Client: The target is FlgN, a protein from Pseudobutyrivibrio, possibly just one domain of it. Its sequence is: MASLMDELLLTMDGETEQYEKLISLNGEKKDSIIHKKLDVLEAITAQEQAIADSLLELEKRRVKLLGSIATVMGHDGEQISVSWMIDNLSNQPVEQQQLINARGRLKEAASNVQVLNNQVQALLRQALEMVDFDIQLIKSIKQAPQTSNYGRDANTTGSVLSRSGFDAKQ

The starting binder is a nanobody: EVQLVESGGGVVQPGGSLRLSCVASRIISDVYVDAWYRQTPGNQRDWLATIIKDTLISYADSVKGRFTVSRDNAKNTVYLQMNSLRPEDTALYYCRDSFYDYWGQGTLVTVSS

Backbone model:
Amino acid sequence: MASLMDELLLTMDGETEQYEKLISLNGEKKDSIIHKKLDVLEAITAQEQAIADSLLELEKRRVKLLGSIATVMGHDGEQISVSWMIDNLSNQPVEQQQLINARGRLKEAASNVQVLNNQVQALLRQALEMVDFDIQLIKSIKQAPQTSNYGRDANTTGSVLSRSGFDAKQ
Amino acid sequence: EVQLVESGGGVVQPGGSLRLSCVASRIISDVYVDAWYRQTPGNQRDWLATIIKDTLISYADSVKGRFTVSRDNAKNTVYLQMNSLRPEDTALYYCRDSFYDYWGQGTLVTVSS
């Protein structure tokens, strides 16, 4: 298992596994948003951050492996890709097919994560819009002569609302 | 034959701000720009930030709190908002698509008086 090719394939399969873990959390994440289970949502977000950390380490490993492979193939200092390798391994069809298959699995997993993320973002935006509407309604009902407090507390109140309510949508 | 194109680099004073953008030169639905790196002469490319799903973001400790990454999924465009810039942030900044291992050509950021 010492070949650079074997290490690359293992790294790519590891990345696919991490994306599949993100996919598996999606149903519970949507449910926690819809039913306002904030403790569940917080726990899922922590798990997703751990998965993101693992993907980062695997990405760094893949970048190093591609650099080493580039050197062995006579392309020292070049930034090569898995797609480039596939195009340049026609004389090694077993290795070529292994890369094609690994890339296909990784592409499918990563694409599914993007689709599911778009759905979650739409749900979060809807939920935050409802919270903002409720806050504005409460302010109009109170009709507070507290505009001077607004000057003193405006950063705190506005910052908390802006930081928690609007930043998460990007 | 896809090229990632960074833009927004330039010269700023310490404490200043810049916003970098990165987009694929062609609109290809399966190319997802998801990371920022930077490079100083004679050194390897240093990872800065990665965005996975709009709410999953990781930052290098050296930029945490000063840099913010965001993504417009409809345009497949990734942004890097850089605030409180320091002279050590001077580098060539690259975006990356980790899926296909595409890199941009880089955009130069210089922080100097």
């Amino acid at each position: 298992m010492a070949s650079l090719m074997d290490e690359l394939l293992l790294t790519m399969d590891g990345e696919t596994e991490q994306y599949e873990k993100l996919i598996s959390l999606n149903g519970e994440k949507k449910d926690s948003i819809i039913h306002k289970k904030l403790d569940v949502l917080e726990a899922i977000t922590a798990q997703e951050q751990a998965i993101a950390d693992s993907l980062l380490e695997l990405e760094k490993r893949r970048v190093k492996l591609l650099g080493s492979i580039a050197t062995v193939m006579g392309h020292d200092g070049e930034q090569i890709s898995v797609s480039w390798m596939i195009d340049n391994l026609s004389n090694q069809p077993v290795e070529q097919q292994q890369l094609i298959n690994a890339r296909g699995r990784l592409k499918e997993a990563a694409s599914n994560v993007q689709v599911l993320n778009n759905q979650v973002q739409a749900l979060l935006r809807q939920a935050l819009e409802m919270v903002d509407f409720d806050i504005q309604l409460i302010k109009s009902i109170k009709q507070a002569p507290q505009t001077s407090n607004y000057g003193r507390d405006a950063n705190t109140t506005g910052s908390v609302l802006s930081r928690s309510g609007f930043d998460a949508k990007q | 034959e896809v090229q990632l194109v960074e833009s927004g680099g330039g010269v700023v004073q310490p404490g200043g701000s810049l916003r970098l953008s990165c987009v694929a030169s062609r609109i290809i639905s399966d190319v997802y720009v998801d990371a920022w790196y930077r490079q100083t002469p004679g050194n390897q490319r240093d990872w800065l930030a990665t965005i996975i799903k709009d709410t999953l973001i990781s930052y290098a400790d050296s930029v945490k709190g000063r840099f913010t990454v965001s993504r417009d999924n409809a345009k497949n465009t990734v942004y890097l908002q850089m605030n409180s810039l320091r002279p050590e942030d001077t580098a060539l900044y690259y975006c990356r698509d980790s899926f296909y291992d595409y890199w941009g050509q880089g955009t130069l950021v210089t922080v100097s008086s």

Where does it sit?

Consultant: On a mostly helical surface, including the target's Tyr19, the stretch from Glu48 to Leu66, another from Leu106 to Gln121, and a loop around Gln79. Numbering is sequential along each chain, not an antibody scheme. All structures and outcomes here come from computation, with nothing measured experimentally.

Client: Each variant is made from the best design so far, the incumbent, and compared with it. What does Asp30→Gly do in CDR1?

Consultant: It is predicted to be tolerated, and the incumbent stays. Asp30 only grazes the target's Lys107, and glycine makes no lasting contact. The binder's Phe99 also loses some packing, at no evident cost.

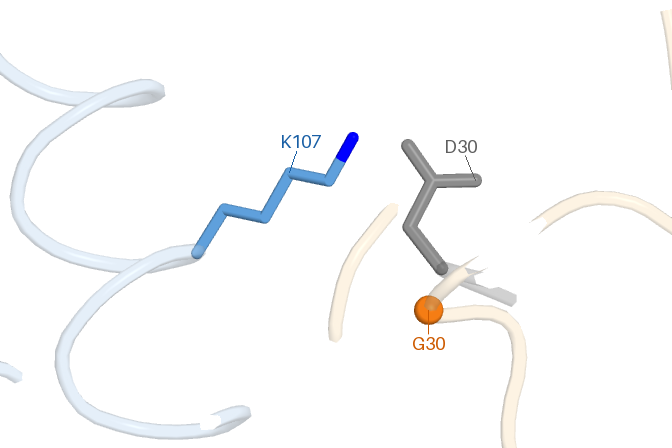
Asp30→Gly near the target's Lys107, with the old side chain gray, the new one orange and target residues blue. Here and below, any dashes link polar atoms that lie close in one sampled model; the text goes by what most predictions agree on, which may be fewer bonds.

Client: And Ala35→Pro, also in CDR1?

Consultant: That is a large predicted loss, so it is dropped. Ala35 lightly touches the target's Glu59, while the variant has no reliable docked position. Proline restricts the backbone and removes its amide hydrogen, which may distort this strand.

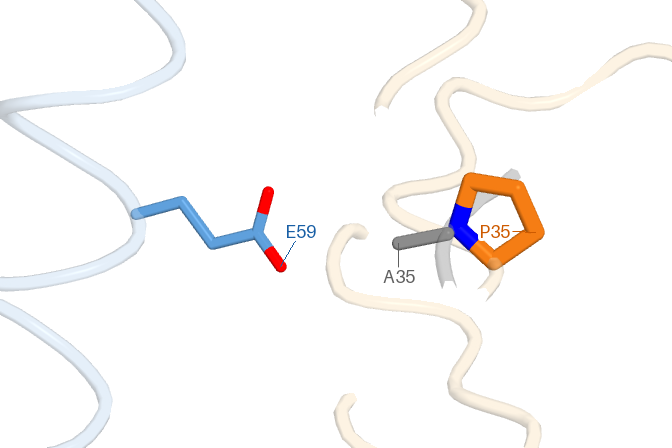
Ala35→Pro near the target's Glu59, with the variant laid onto the earlier design's pose.

Client: What about Lys53→Gly in CDR2?

Consultant: It is predicted to strengthen binding and becomes the incumbent. Lys53 rests against the target's Val113, whereas glycine just brushes Asn117, and the binder's Tyr100 gains contact with the target's Arg103. Shedding a long, charged side chain may let the loop settle more comfortably.

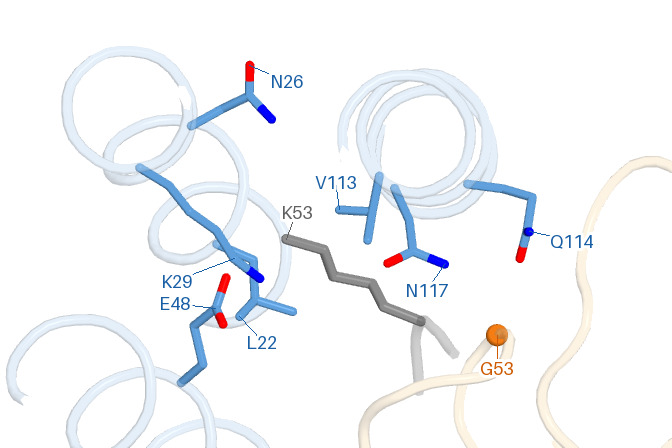
Lys53→Gly, with target residues including Val113, Gln114 and Asn117.

Client: How do Asp30→Thr and Tyr32→Arg in CDR1 fare with Ile57→Met in CDR2?

Consultant: Together they are predicted to be very damaging, and none is kept. In this incumbent Asp30 forms a salt bridge with the target's Lys107, which threonine cannot do. Arg32 largely gives up tyrosine's packing against the target's Gln114. Met57 gains a backbone hydrogen bond to the target's Gln49, but the binder's Tyr100, Asp101 and Trp103 lose contacts. No single swap can be blamed.

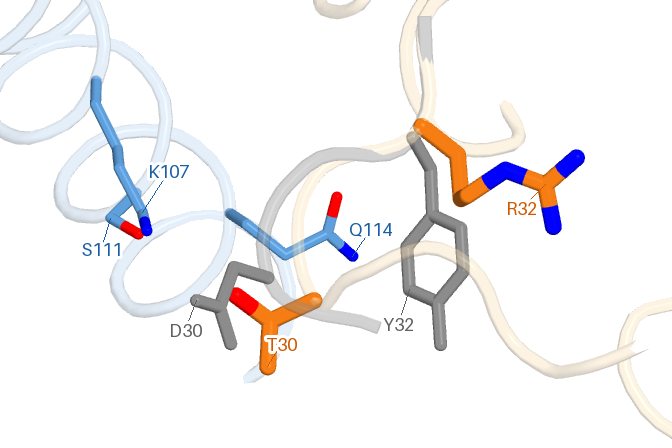
Asp30→Thr and Tyr32→Arg, with the target's Lys107, Ser111 and Gln114.

Client: What happens with Val33→His in CDR1?

Consultant: It is far superior by the score and takes over as incumbent. Valine scarcely reaches the target's Tyr19, while histidine hydrogen-bonds to it. A longer, polar side chain apparently suits that tyrosine's hydroxyl, outweighing a lost hydrogen bond from the binder's Thr55 to the target's Asn117.

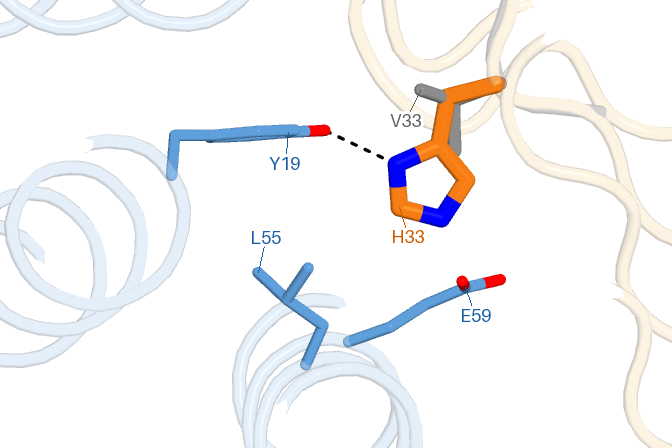
Val33→His, with the target's Tyr19, Leu55 and Glu59.

Client: And Tyr32→His next door?

Consultant: The prediction is essentially unchanged, so Tyr32 stays. Histidine keeps a ring against the target's Gln114 and adds a backbone hydrogen bond to it. CDR2 gains contacts while the framework's Arg45 and Trp47 lose some, and these shifts may cancel.

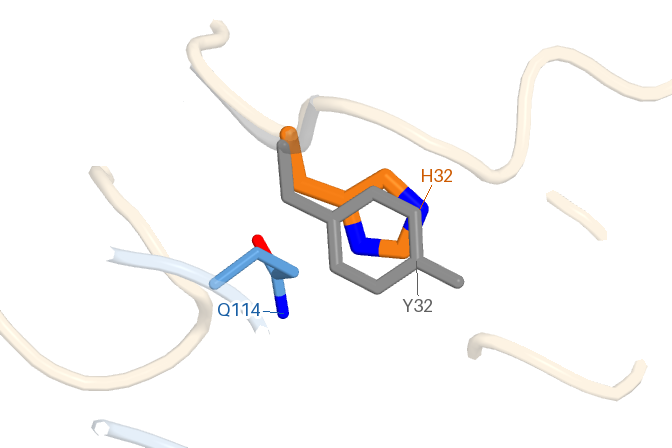
Tyr32→His beside the target's Gln114.

Client: What if Tyr32→Asn and His33→Val come with Phe99→Val in CDR3?

Consultant: That combination is expected to hurt, and it is set aside. Asn32 loses the target's Gln114, and Val33 loses Tyr19. Phe99 lies against the target's Leu106, Lys107 and Ala110, with a backbone hydrogen bond to Arg62, but valine retains only Lys107. The binder's Tyr37 and Arg96 also lose their bonds to the target's Glu59. Undoing His33 is a likely contributor, given its earlier benefit.

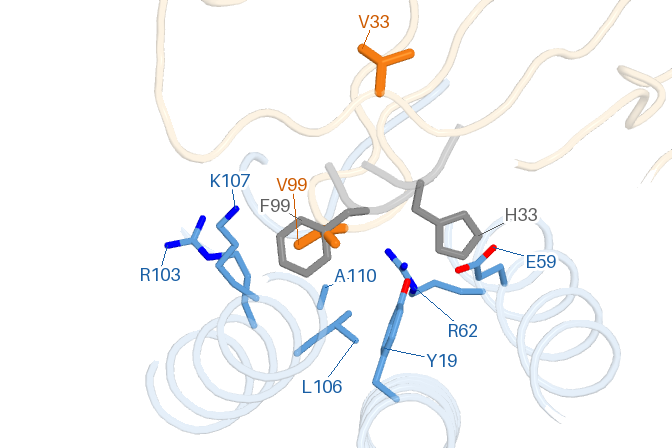
Phe99→Val and His33→Val, with target residues including Tyr19, Glu59, Arg62 and Lys107.

Client: What does Phe99→Val do alone?

Consultant: It is predicted to be tolerated, leaving the incumbent in place. Valine keeps the backbone hydrogen bond to the target's Arg62 and the packing against Ala110. The binder's Tyr100 now meets the target's Lys107, while Asp30 loses its salt bridge there. The large ring seems dispensable, so this swap alone does not explain the previous loss.

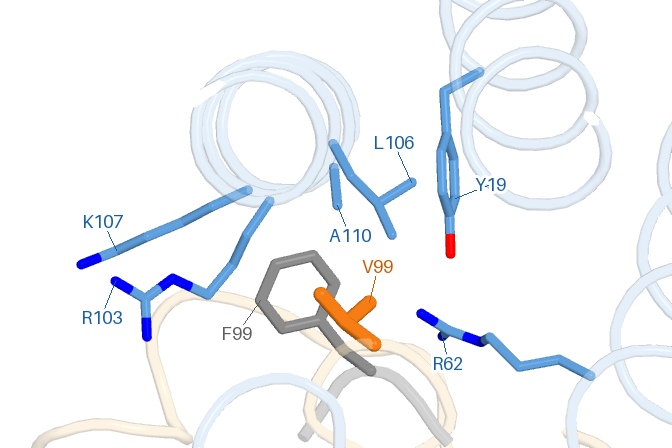
Phe99→Val, with target residues including Arg62, Leu106, Lys107 and Ala110.

Client: And Phe99→Glu?

Consultant: It is predicted to weaken binding and is not adopted. Glutamate still touches the target's Ala110, but loses the backbone bond to Arg62 and forms no salt bridge with nearby Lys107. Since phenylalanine and valine both serve, this spot probably prefers a nonpolar side chain.

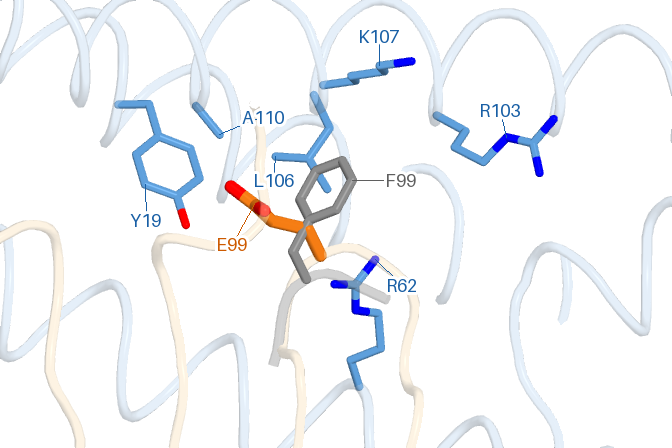
Phe99→Glu, with target residues including Arg62, Leu106, Lys107 and Ala110.

Client: How about Gly53→Ser in CDR2, with Arg96→Trp and Asp101→Trp in CDR3?

Consultant: They are far inferior by the score and are discarded. No dependable placement emerges for this variant. In the incumbent, Gly53 skims the target's Gln114 and Asn117, Arg96 forms a salt bridge with the target's Glu59, and Asp101 forms another with Arg62. Replacing those charges with bulky rings plausibly breaks the fit, though the swaps are not separated.

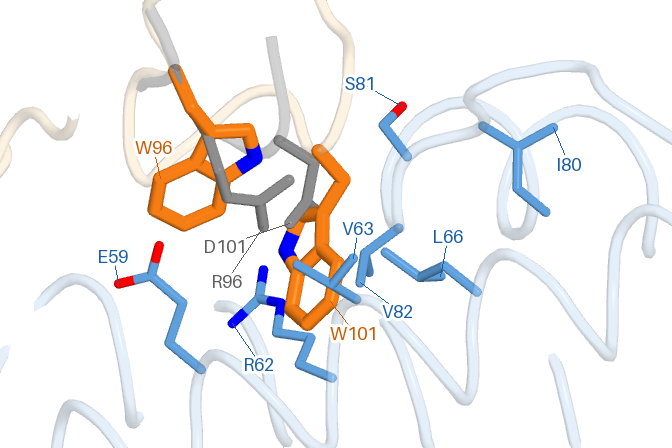
Asp101→Trp and Arg96→Trp laid onto the earlier design's pose, with target residues including Glu59, Arg62 and Val82.

Client: What comes of Ser98→Ile in CDR3?

Consultant: A predicted loss, so serine stays. Its hydrogen bond to the target's Glu59 gives way to simple packing, alongside a backbone bond to Arg62. The binder's Tyr37 and Arg96 lose their bonds to Glu59 too, although His33 gains one. A branched, nonpolar group probably disrupts the polar network around that carboxylate.

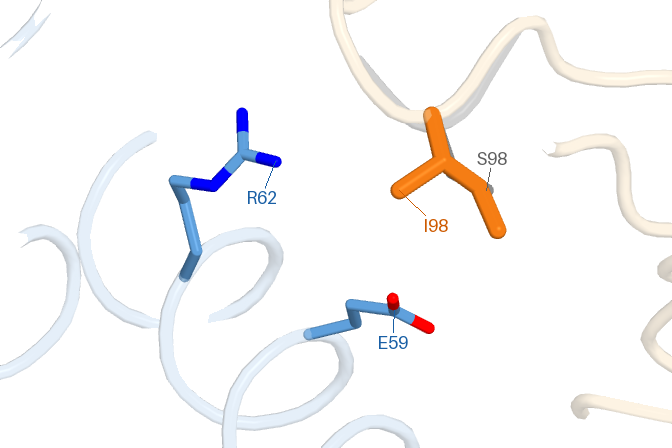
Ser98→Ile, with the target's Glu59 and Arg62.

Client: What about Tyr32→His, Phe99→Val and, in CDR3, Tyr100→Asn together?

Consultant: The set is predicted to be advantageous and becomes the incumbent. His32 adds a hydrogen bond to its packing against the target's Gln114. Val99 keeps the target's Arg62, Lys107 and Ala110, and Asn100 hydrogen-bonds to Lys107, which tyrosine only brushes. The binder's His33 and Asp54 also gain contacts. The first two swaps are each neutral alone, which points toward Asn100, but the gain could require the combination.

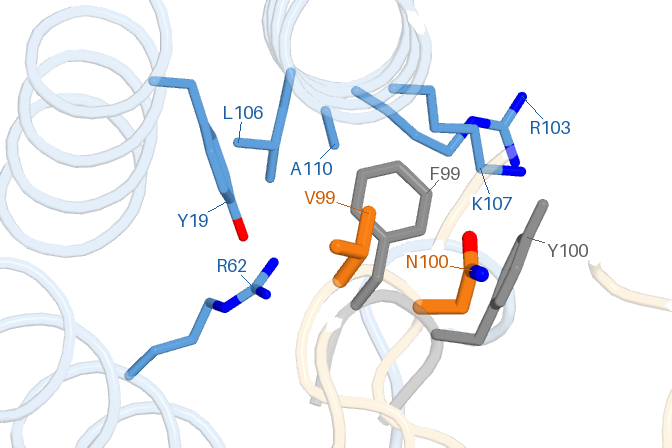
Phe99→Val and Tyr100→Asn, with target residues including Arg62, Lys107 and Ala110.

Client: And Ile57→Leu in CDR2?

Consultant: It scores about level, so isoleucine stays. Slight contact with the target's Gln49 becomes a backbone hydrogen bond, suggesting that the side chain itself contributes little.

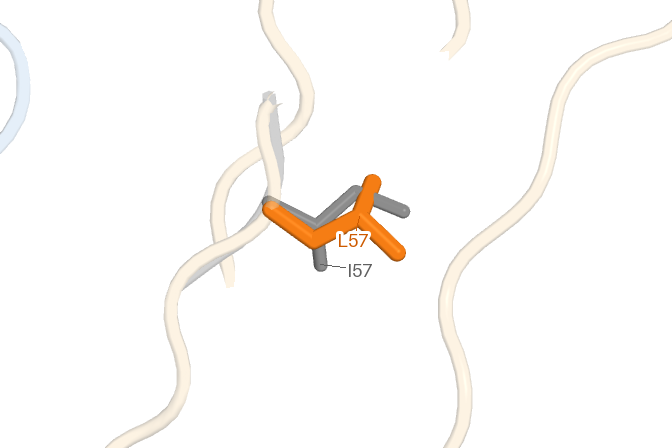
Ile57→Leu, with no target residue close enough to be drawn.

Client: What does Thr55→Ser do in that loop?

Consultant: No real change is predicted, and it is not carried forward. Both residues only graze the target's Gln121, so threonine's extra methyl group seems unimportant.

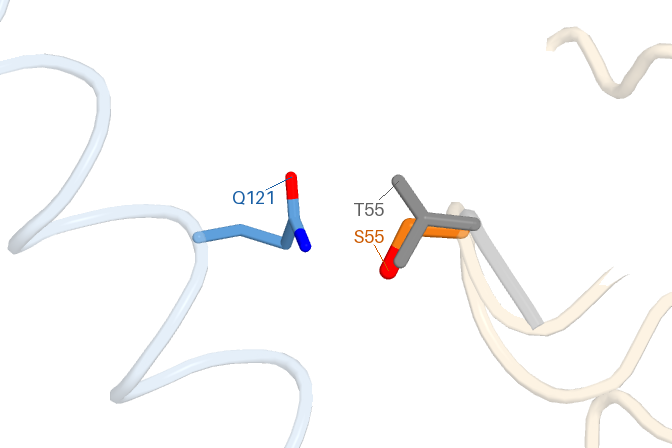
Thr55→Ser near the target's Gln121.

Client: And Ser58→Met, also in CDR2?

Consultant: That is predicted to be tolerated, with the incumbent unchanged. Serine's hydrogen bond to the target's Gln49 is exchanged for packing against the target's Ala52, Asp53 and Leu56. The added nonpolar contact may roughly repay the lost bond.

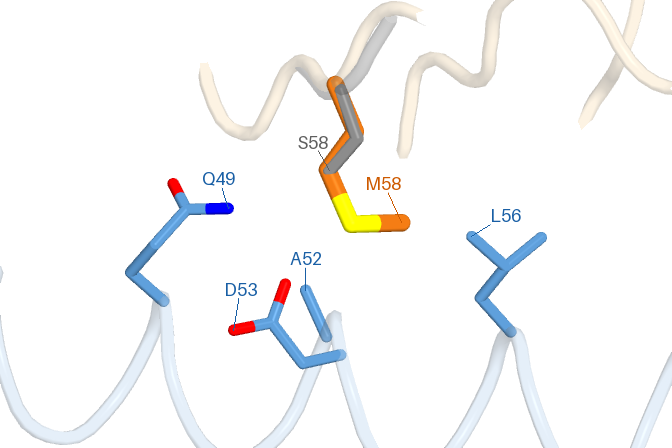
Ser58→Met, with the target's Gln49, Ala52, Asp53 and Leu56.

Client: How do Ala35→Gly, Asp54→Thr and Ser58→Thr fare together?

Consultant: They are expected to hurt and are not kept. Gly35 loses alanine's faint contact with the target's Glu59. In CDR2, Asp54 hydrogen-bonds to the target's Asn117 and rests against Gln121, whereas threonine bonds only to Gln121. Thr58 preserves the bond to the target's Gln49, and the binder's Asp101 loses the target's Leu66. Losing Asn117 or loosening the strand with glycine could matter, but neither is isolated.

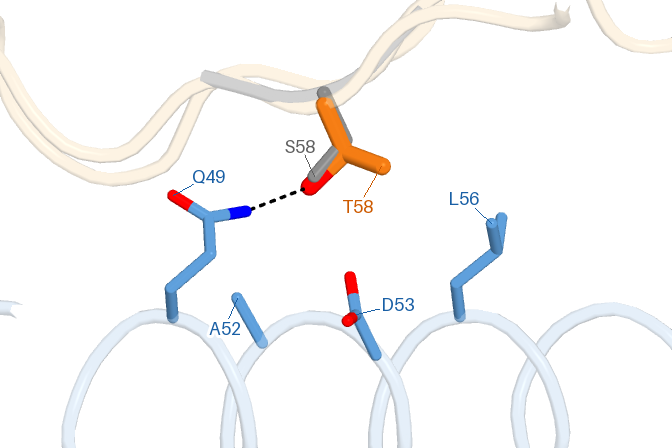
Ser58→Thr, with the target's Gln49, Ala52, Asp53 and Leu56.

Client: Which design comes out best overall?

Consultant: The one carrying Tyr32→His, Val33→His, Lys53→Gly, Phe99→Val and Tyr100→Asn. It is far superior to the start by the score, with a confidently predicted interface. Its sequence is: EVQLVESGGGVVQPGGSLRLSCVASRIISDVHHDAWYRQTPGNQRDWLATIIGDTLISYADSVKGRFTVSRDNAKNTVYLQMNSLRPEDTALYYCRDSVNDYWGQGTLVTVSS

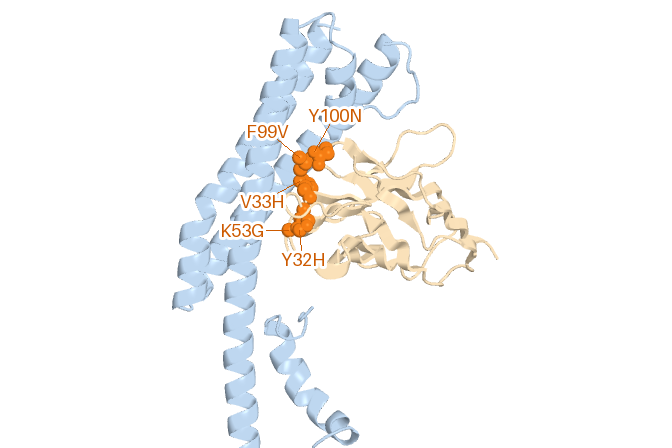
The whole final complex, target pale blue and binder pale orange, with side chains that differ from the start as orange spheres.

Client: So what does this target want from a binder?

Consultant: The predictions favor a polar center. The binder's Tyr37, Arg96 and small, hydroxyl-bearing Ser98 engage the target's Glu59, while Asp101 and the CDR3 backbone hold the target's Arg62. Histidine at binder position 33, reaching the target's Tyr19, gives the clearest single gain.

Around that center, they favor a ring at binder position 32 against the target's Gln114, glycine over lysine at 53, and a nonpolar residue at 99 beside the target's Ala110. The best design also bonds Asn100 to the target's Lys107 and Asp54 to Asn117. The binder's Trp47, Leu56 and Trp103 supply packing, though no swap probes them, and positions 55, 57 and 58 allow some variation.

They disfavor proline at binder position 35, isoleucine at 98 and glutamate at 99. Bulky rings replacing the charges at 96 and 101 also look risky, although that evidence comes from a combined variant.